# A nanobody against a Betaproteobacterial chaperone ATPase

The target is an ATPase with chaperone activity from Betaproteobacteria, possibly a single domain of it: MSESQSMPVPGSFLALYEHARHGPRVPMREIIERHEFCEDLAGMMREPARALLHEMGITESDVLERCHRGLLDPGSGLSRAEADWVVRRLAELLA

The starting nanobody, numbered sequentially along its chain: EVQLVESGGGVVQPGGSLRLSCVASRIDIEYHTMAWYRQTPGNQRDWLATISYTGRLYYADSVKGRFTVSRDNAKNTVYLQMNSLRPEDTALYYCRDATIDYWGQGTLVTVSS

Predicted starting complex, target first:
């Protein structure tokens, strides 16, 4: 079976795992699943973020800051590193 | 302008129930992550419950089993059903749209005899 044929994980996402000093090694399967979750979330946030830009008259920087604070809600299921990644990905999708 | 308006707060006896509502205006919250928080004077806002953009439900340990969060997309409204209320549940309760980091004004809940 070739699980390596799933959606490629970008280097920016892999970098979230490269400096772990303690604890068990994270399996690649889990990294792939987390990346797919984070990519889907960034894509879903595109429309709400654009609505804020247009309806509230605030800057893209302000919109991204709001989205970042919201991603840290305990119910979002994201680490801080993942939230940072999602916001960067959202910024790319808005460009 | 975007608004979140909480309602349903009031005075209730210990053991009682209240249902809080949060109505959103100028945004569609159907696929947003929506949350409830509460705050007592001199303290930070405490997270209570979240309904995620996929519909999953999460609860703080302090309210698990007593509080239920839900959403009615037709009314663009999120609810917090609070049962078995205790004096320590007395607080200002806030609705938050976590997807866009937007907060309502709060609704006061007082639990006393």
């Amino acid at each position: 079976m070739s699980e390596s044929q799933s959606m490629p994980v970008p280097g920016s996402f892999l970098a979230l795992y490269e400096h772990a000093r303690h604890g068990p090694r994270v399996p690649m399967r889990e990294i792939i699943e987390r990346h797919e979750f984070c990519e889907d979330l960034a894509g879903m946030m595109r429309e709400p973020a654009r609505a804020l830009l247009h309806e509230m008259g605030i800057t893209e920087s302000d919109v991204l800051e709001r989205c970042h604070r919201g991603l840290l809600d305990p119910g979002s299921g994201l680490s801080r590193a993942e939230a940072d990644w999602v916001v960067r990905r959202l910024a790319e999708l808005l460009a | 302008e975007v608004q979140l308006v909480e309602s349903g707060g009031g005075v209730v006896q210990p053991g009682g129930s209240l249902r809080l509502s949060c109505v959103a205006s100028r945004i569609d919250i159907e696929y947003h992550t929506m949350a409830w928080y509460r705050q007592t004077p001199g303290n930070q806002r405490d997270w209570l419950a979240t309904i995620s953009y996929t519909g999953r439900l999460y609860y703080a340990d302090s309210v698990k089993g007593r509080f239920t969060v839900s959403r009615d997309n037709a009314k663009n409204t999120v609810y917090l059903q609070m049962n078995s209320l205790r004096p320590e549940d007395t607080a200002l309760y806030y609705c938050r749209d976590a997807t866009i980091d937007y907060w309502g004004q709060g609704t006061l809940v007082t639990v006393s005899s």

The site is mostly helical. It includes target residues F37 to M56, the stretch from V63 to G70, and the region around the loop residue D73. Nothing here has been made or assayed, so every structure and binding effect is a prediction. Each trial modifies the incumbent, the best design so far, and is compared with it.

## The CDR loops along target P48 and M44

Trial 1 makes the CDR3 replacement T99S, and the design ranks far lower. Binder T99 rests against target P48, and serine lacks its methyl group. The variant has no reliable pose, so that small contact may matter in this setting.

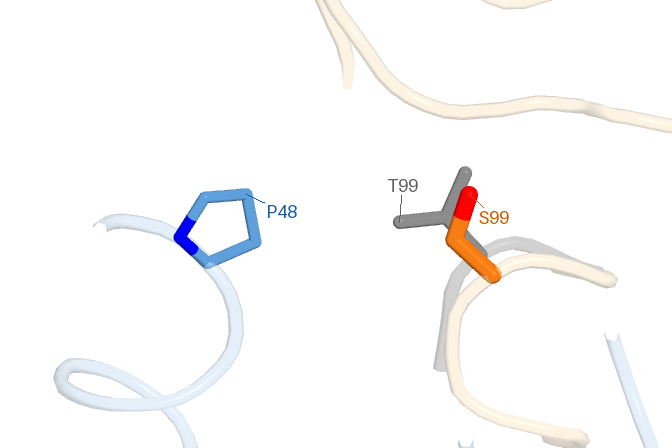
T99S beside target P48, with the old side chain gray, the new one orange and target residues blue. The close-ups each come from a single predicted structure, whose polar contacts are dashed; the text counts only contacts that most of the models share.

Trial 2 combines Y31L, Y58S and I100F, giving a much better predicted binder and a new incumbent. In CDR3, I100 touches target P48 and L52, whereas F100 also reaches A49, V63 and C67 and makes a backbone hydrogen bond to R66. In CDR1, L31 settles on target P48, while S58 in CDR2 largely gives up target G75. Filling a hydrophobic pocket with a ring is a plausible explanation, though no replacement is isolated.

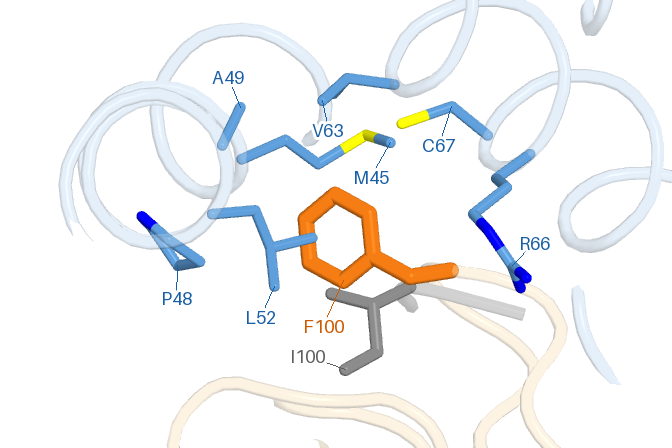
I100F among target P48, A49, L52, V63, R66 and C67.

With R26K, L31P and Y53H, trial 3 ranks lower. Position 26 only grazes the target either way, and P31 keeps the contact with target P48. In CDR2, Y53 hydrogen-bonds to target D40 and lies against L41 and M44. The shorter histidine retains only M44, which may explain the drop.

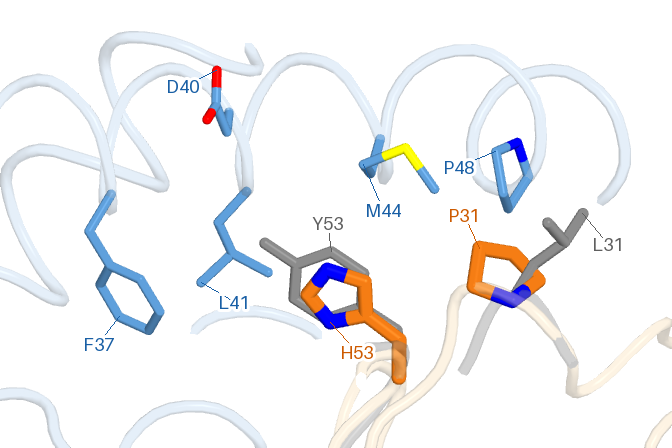
Y53H and L31P with target D40, L41, M44 and P48.

## CDR3 and its neighbors around target R66

Trial 4 tries A98L, a far poorer predicted binder. Leucine adds target G70 to alanine's contact with D73, but binder R96 loses its hydrogen bond to the backbone of target R69. The extra bulk may shift the loop in these surroundings.

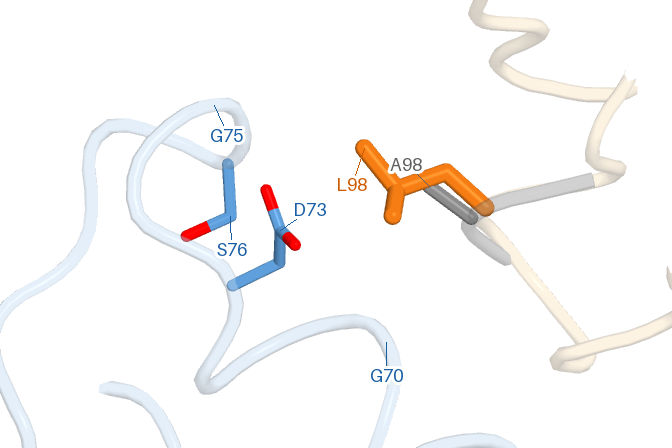
A98L near target G70, D73, G75 and S76.

D101K, in trial 5, ranks far lower and yields no dependable pose. Binder D101 forms a salt bridge with target R69 and a backbone hydrogen bond to R66. Lysine puts a positive charge beside both arginines, probably turning attraction into repulsion.

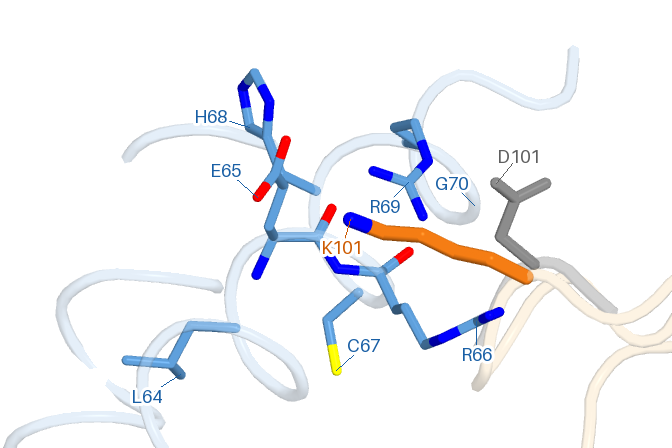
D101K, laid onto the earlier design's pose, near target R66 and R69.

Trial 6 brings together L31F, H32W and T99S, and the result is a poorer predicted binder. F31 trades target P48 for M44, W32 covers P48 and L52, and S99 loosens threonine's hold on target M45. Contacts are both gained and lost, with no clear cause for the decline.

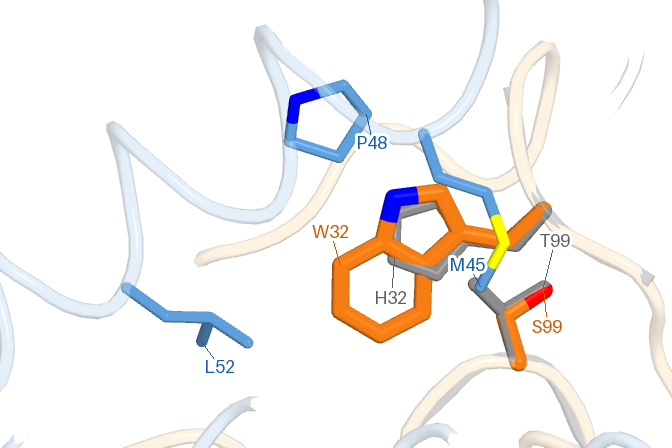
T99S and H32W with target M45, P48 and L52.

In trial 7, Y102N ranks far lower, and no convincing pose emerges. Binder Y102 lies against target L52 and R66. A broad ring can cover both a leucine and the hydrocarbon stem of an arginine, which small, polar asparagine probably cannot.

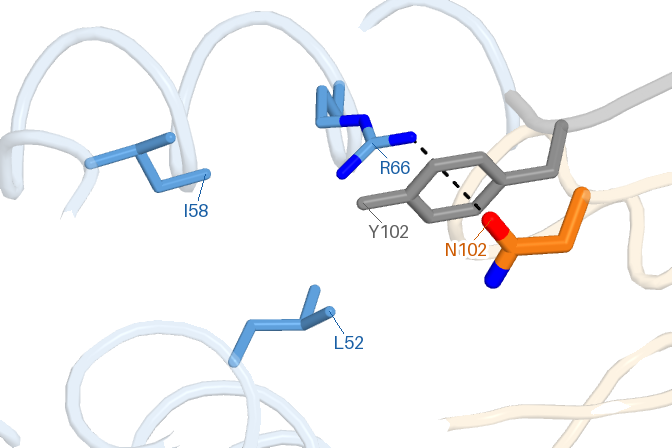
Y102N near target L52, I58 and R66.

## CDR1, CDR2 and the hydrophobic pocket

Trial 8 introduces L31I, H32R and S58N, and ranks lower. I31 still meets target P48, while positions 32 and 58 only brush P48 and G75, as before. The contacts do not explain the result.

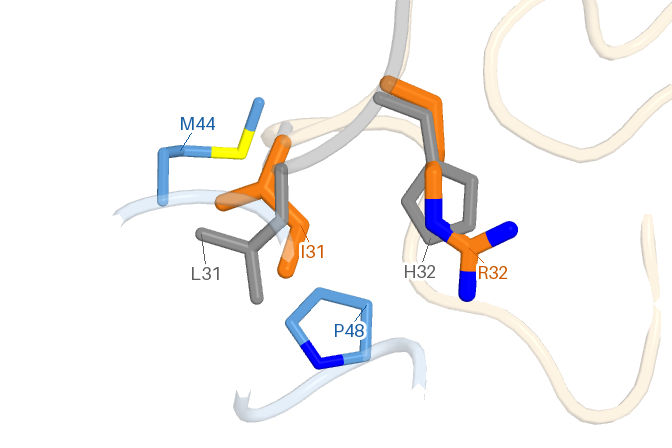
L31I and H32R beside target M44 and P48.

Y53K, S58A and Y102F make trial 9 a poorer predicted binder. F102 preserves tyrosine's contacts, and position 58 remains marginal. K53 touches target M44 and hydrogen-bonds to its backbone but abandons D40 and L41, and binder T99 leaves target M45. Those losses are the likelier cause.

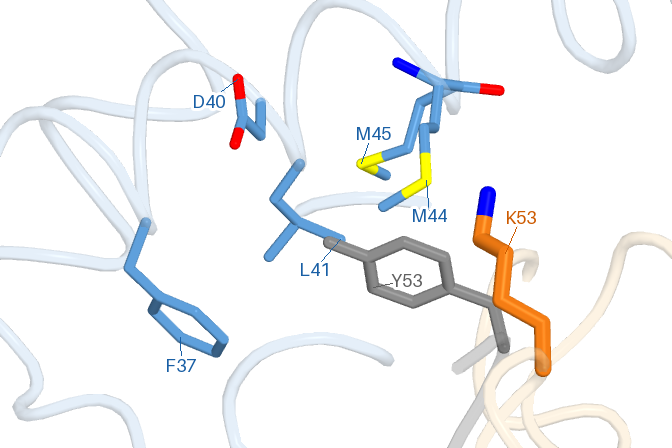
Y53K with target D40, L41, M44 and M45.

Trial 10 carries T50I, Y53L and F100L, and ranks far lower. Losing the hydroxyls at CDR2 positions 50 and 53 removes hydrogen bonds to target D73 and D40. L100 keeps the backbone bond to target R66 but otherwise holds only L52. Both the missing polar bonds and the emptier pocket could contribute.

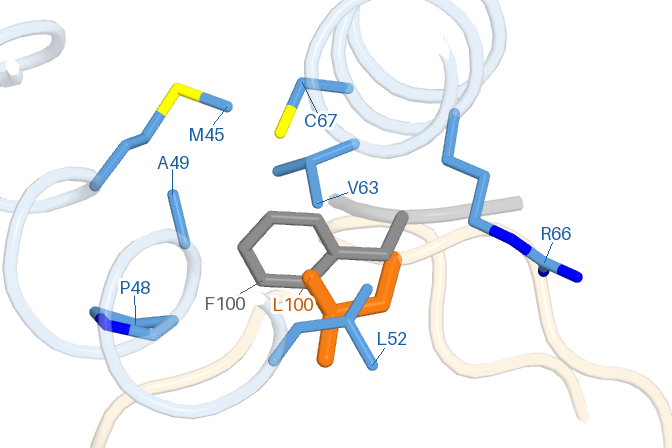
F100L among target P48, A49, L52, V63, R66 and C67.

With R26Y, L31I and F100M, trial 11 ranks about level, so the incumbent stays. Y26 finds no lasting contact, and I31 adds target M44. M100 keeps phenylalanine's partners except target V63, suggesting that a long, flexible hydrophobic chain can fill much of the pocket.

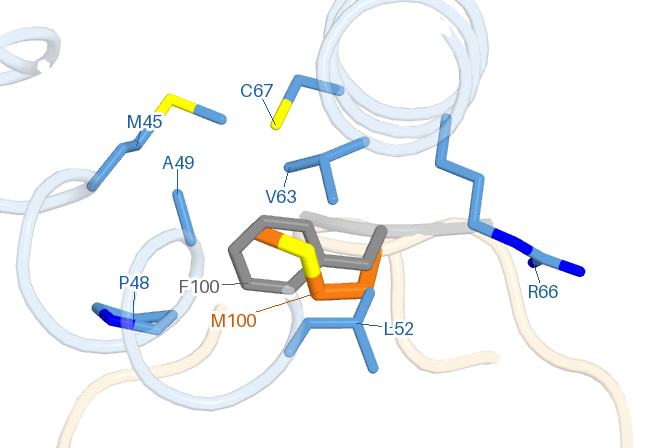
F100M among target P48, A49, L52, V63, R66 and C67.

## The base and middle of the CDR loops

Trial 12 applies T99S alone, producing a better predicted binder that becomes the incumbent. Threonine here sits against target M45, while serine only skims M45, R66 and C67. Binder V2 and R26 gain target M56 and H32 regains P48, although Y53 loses its bond to D40. The same replacement ranks far lower in trial 1, when position 99 faces target P48. With F100 present, a smaller neighbor may let the loop settle differently.

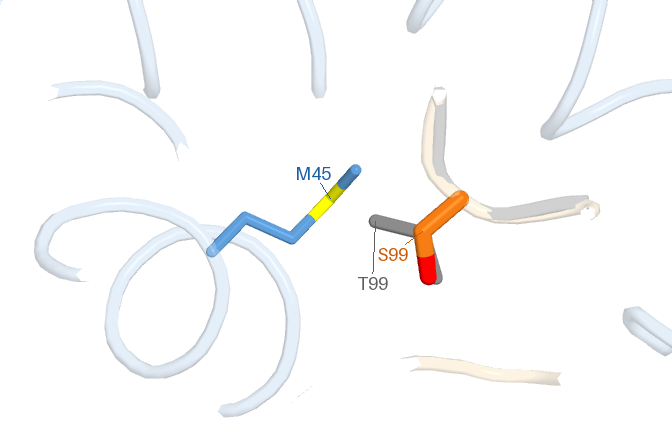
T99S beside target M45.

Trial 13 combines Y53M, A98H and F100M and ranks far lower, without a trustworthy pose. The replaced residues contact target L41 and M44, D73, and the pocket, respectively. Since M100 is tolerated in trial 11, suspicion falls more on the other replacements or on the combination.

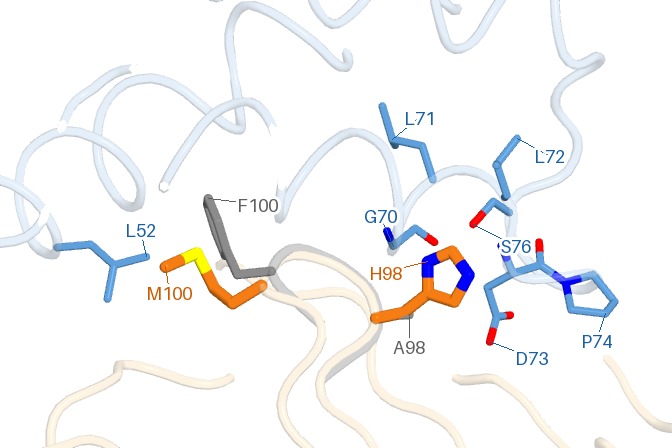
F100M and A98H, laid onto the earlier design's pose, near target L52, G70 and D73.

L31Y, F100Y and Y102D give a far poorer predicted binder in trial 14, again with no settled pose. Y31 displaces a leucine resting on target P48, Y100 brings a hydroxyl to the nonpolar pocket, and D102 removes the ring covering target L52 and R66. That last loss echoes trial 7 and might suffice by itself.

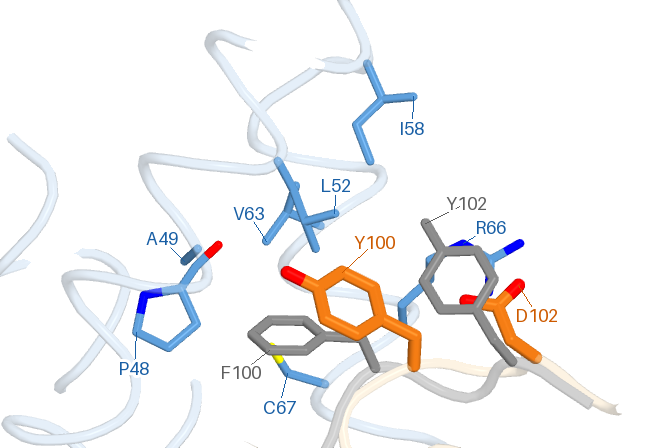
F100Y and Y102D, laid onto the earlier design's pose, near target P48, L52, V63 and R66.

## The surface from target G70 to S76

Trial 15 makes T33L, S52Y and A98L, ranks higher and takes over as incumbent. Binder T33 in CDR1 and S52 in CDR2 have no persistent contacts. Now L33 meets target S76, while Y52 lies against target F37 and S76 and hydrogen-bonds to the S76 backbone. L98 spreads over target G70, D73, G75 and S76, and binder Y53 recovers its bond to D40. A98L alone ranks far lower in trial 4, so it may need these neighbors or S99 to fit.

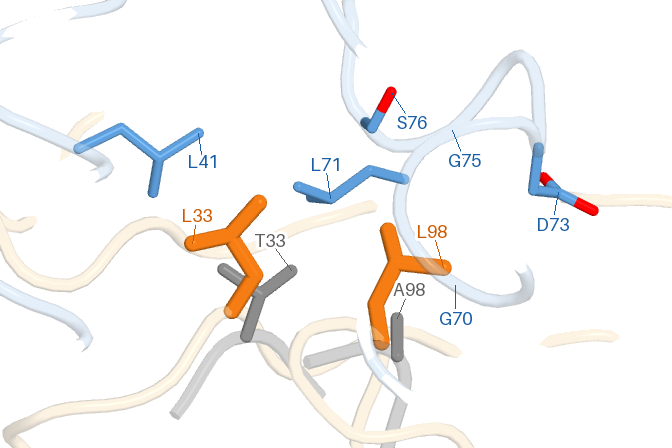
A98L and T33L near target G70, D73, G75 and S76.

In trial 16, R96L, F100Y and Y102Q rank far lower, and the pose is unresolved. Leucine cannot reproduce binder R96's salt bridge with target D73. The design also adds a hydroxyl at the pocket and loses the ring at 102, so the causes cannot be separated.

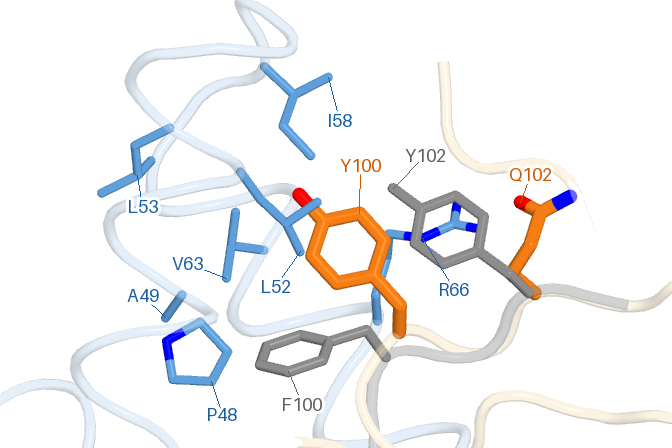
F100Y and Y102Q, laid onto the earlier design's pose, near target P48, L52, V63 and R66.

Trial 17, with L33F, L98D and S99L, is a far poorer predicted binder and has no credible pose. F33 enlarges the residue touching target S76, D98 puts a negative charge next to target D73, and L99 adds bulk near target M45. Repulsion and crowding are both plausible.

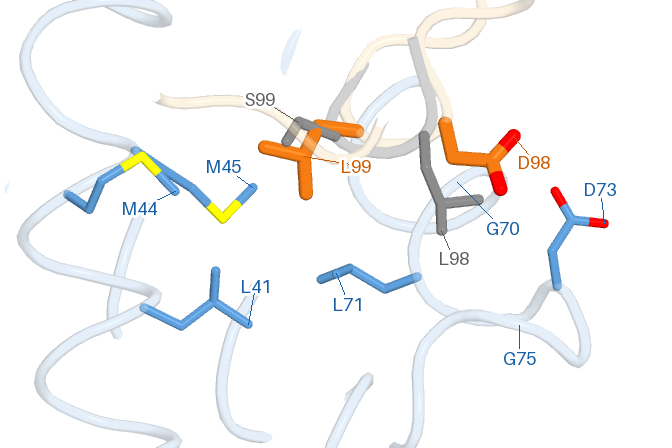
L98D and S99L, laid onto the earlier design's pose, near target M45, G70, D73 and G75.

## What the target wants

The best design comes from trial 15 and carries Y31L, T33L, S52Y, Y58S, A98L, T99S and I100F. It is a much better predicted binder than the start, with a confidently modelled interface: EVQLVESGGGVVQPGGSLRLSCVASRIDIELHLMAWYRQTPGNQRDWLATIYYTGRLSYADSVKGRFTVSRDNAKNTVYLQMNSLRPEDTALYYCRDLSFDYWGQGTLVTVSS

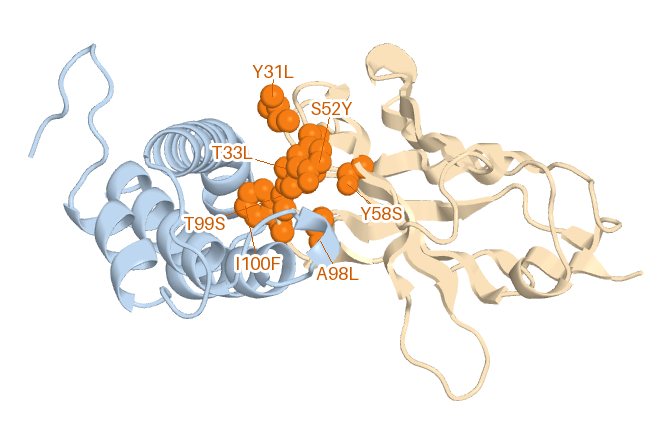
The final complex, with the target pale blue, the binder pale orange and side chains that differ from the start as orange spheres.

The predictions favor a large nonpolar side chain at binder position 100, phenylalanine or perhaps methionine, in the pocket lined by target P48, A49, L52, V63 and C67. They favor an aromatic ring at 102 over target L52 and R66, and complementary charges nearby, with binder D101 facing target R69 and binder R96 facing target D73. Binder Y53 suits target D40, L41 and M44 by offering both a hydroxyl and a ring. Binder L33, Y52 and L98 are favored as a group around target S76, with L31 on target P48 and a small serine at 99 in the F100 setting.

The predictions argue against a positive charge at 101 and a small polar residue at 102. Less certainly, since they come only in combinations, they disfavor tyrosine or leucine at 100, an acid at 98, and replacing Y53. Positions 98 and 99 should be judged with their neighbors, because the same replacement can rank lower in one design and be part of a higher-ranking one elsewhere.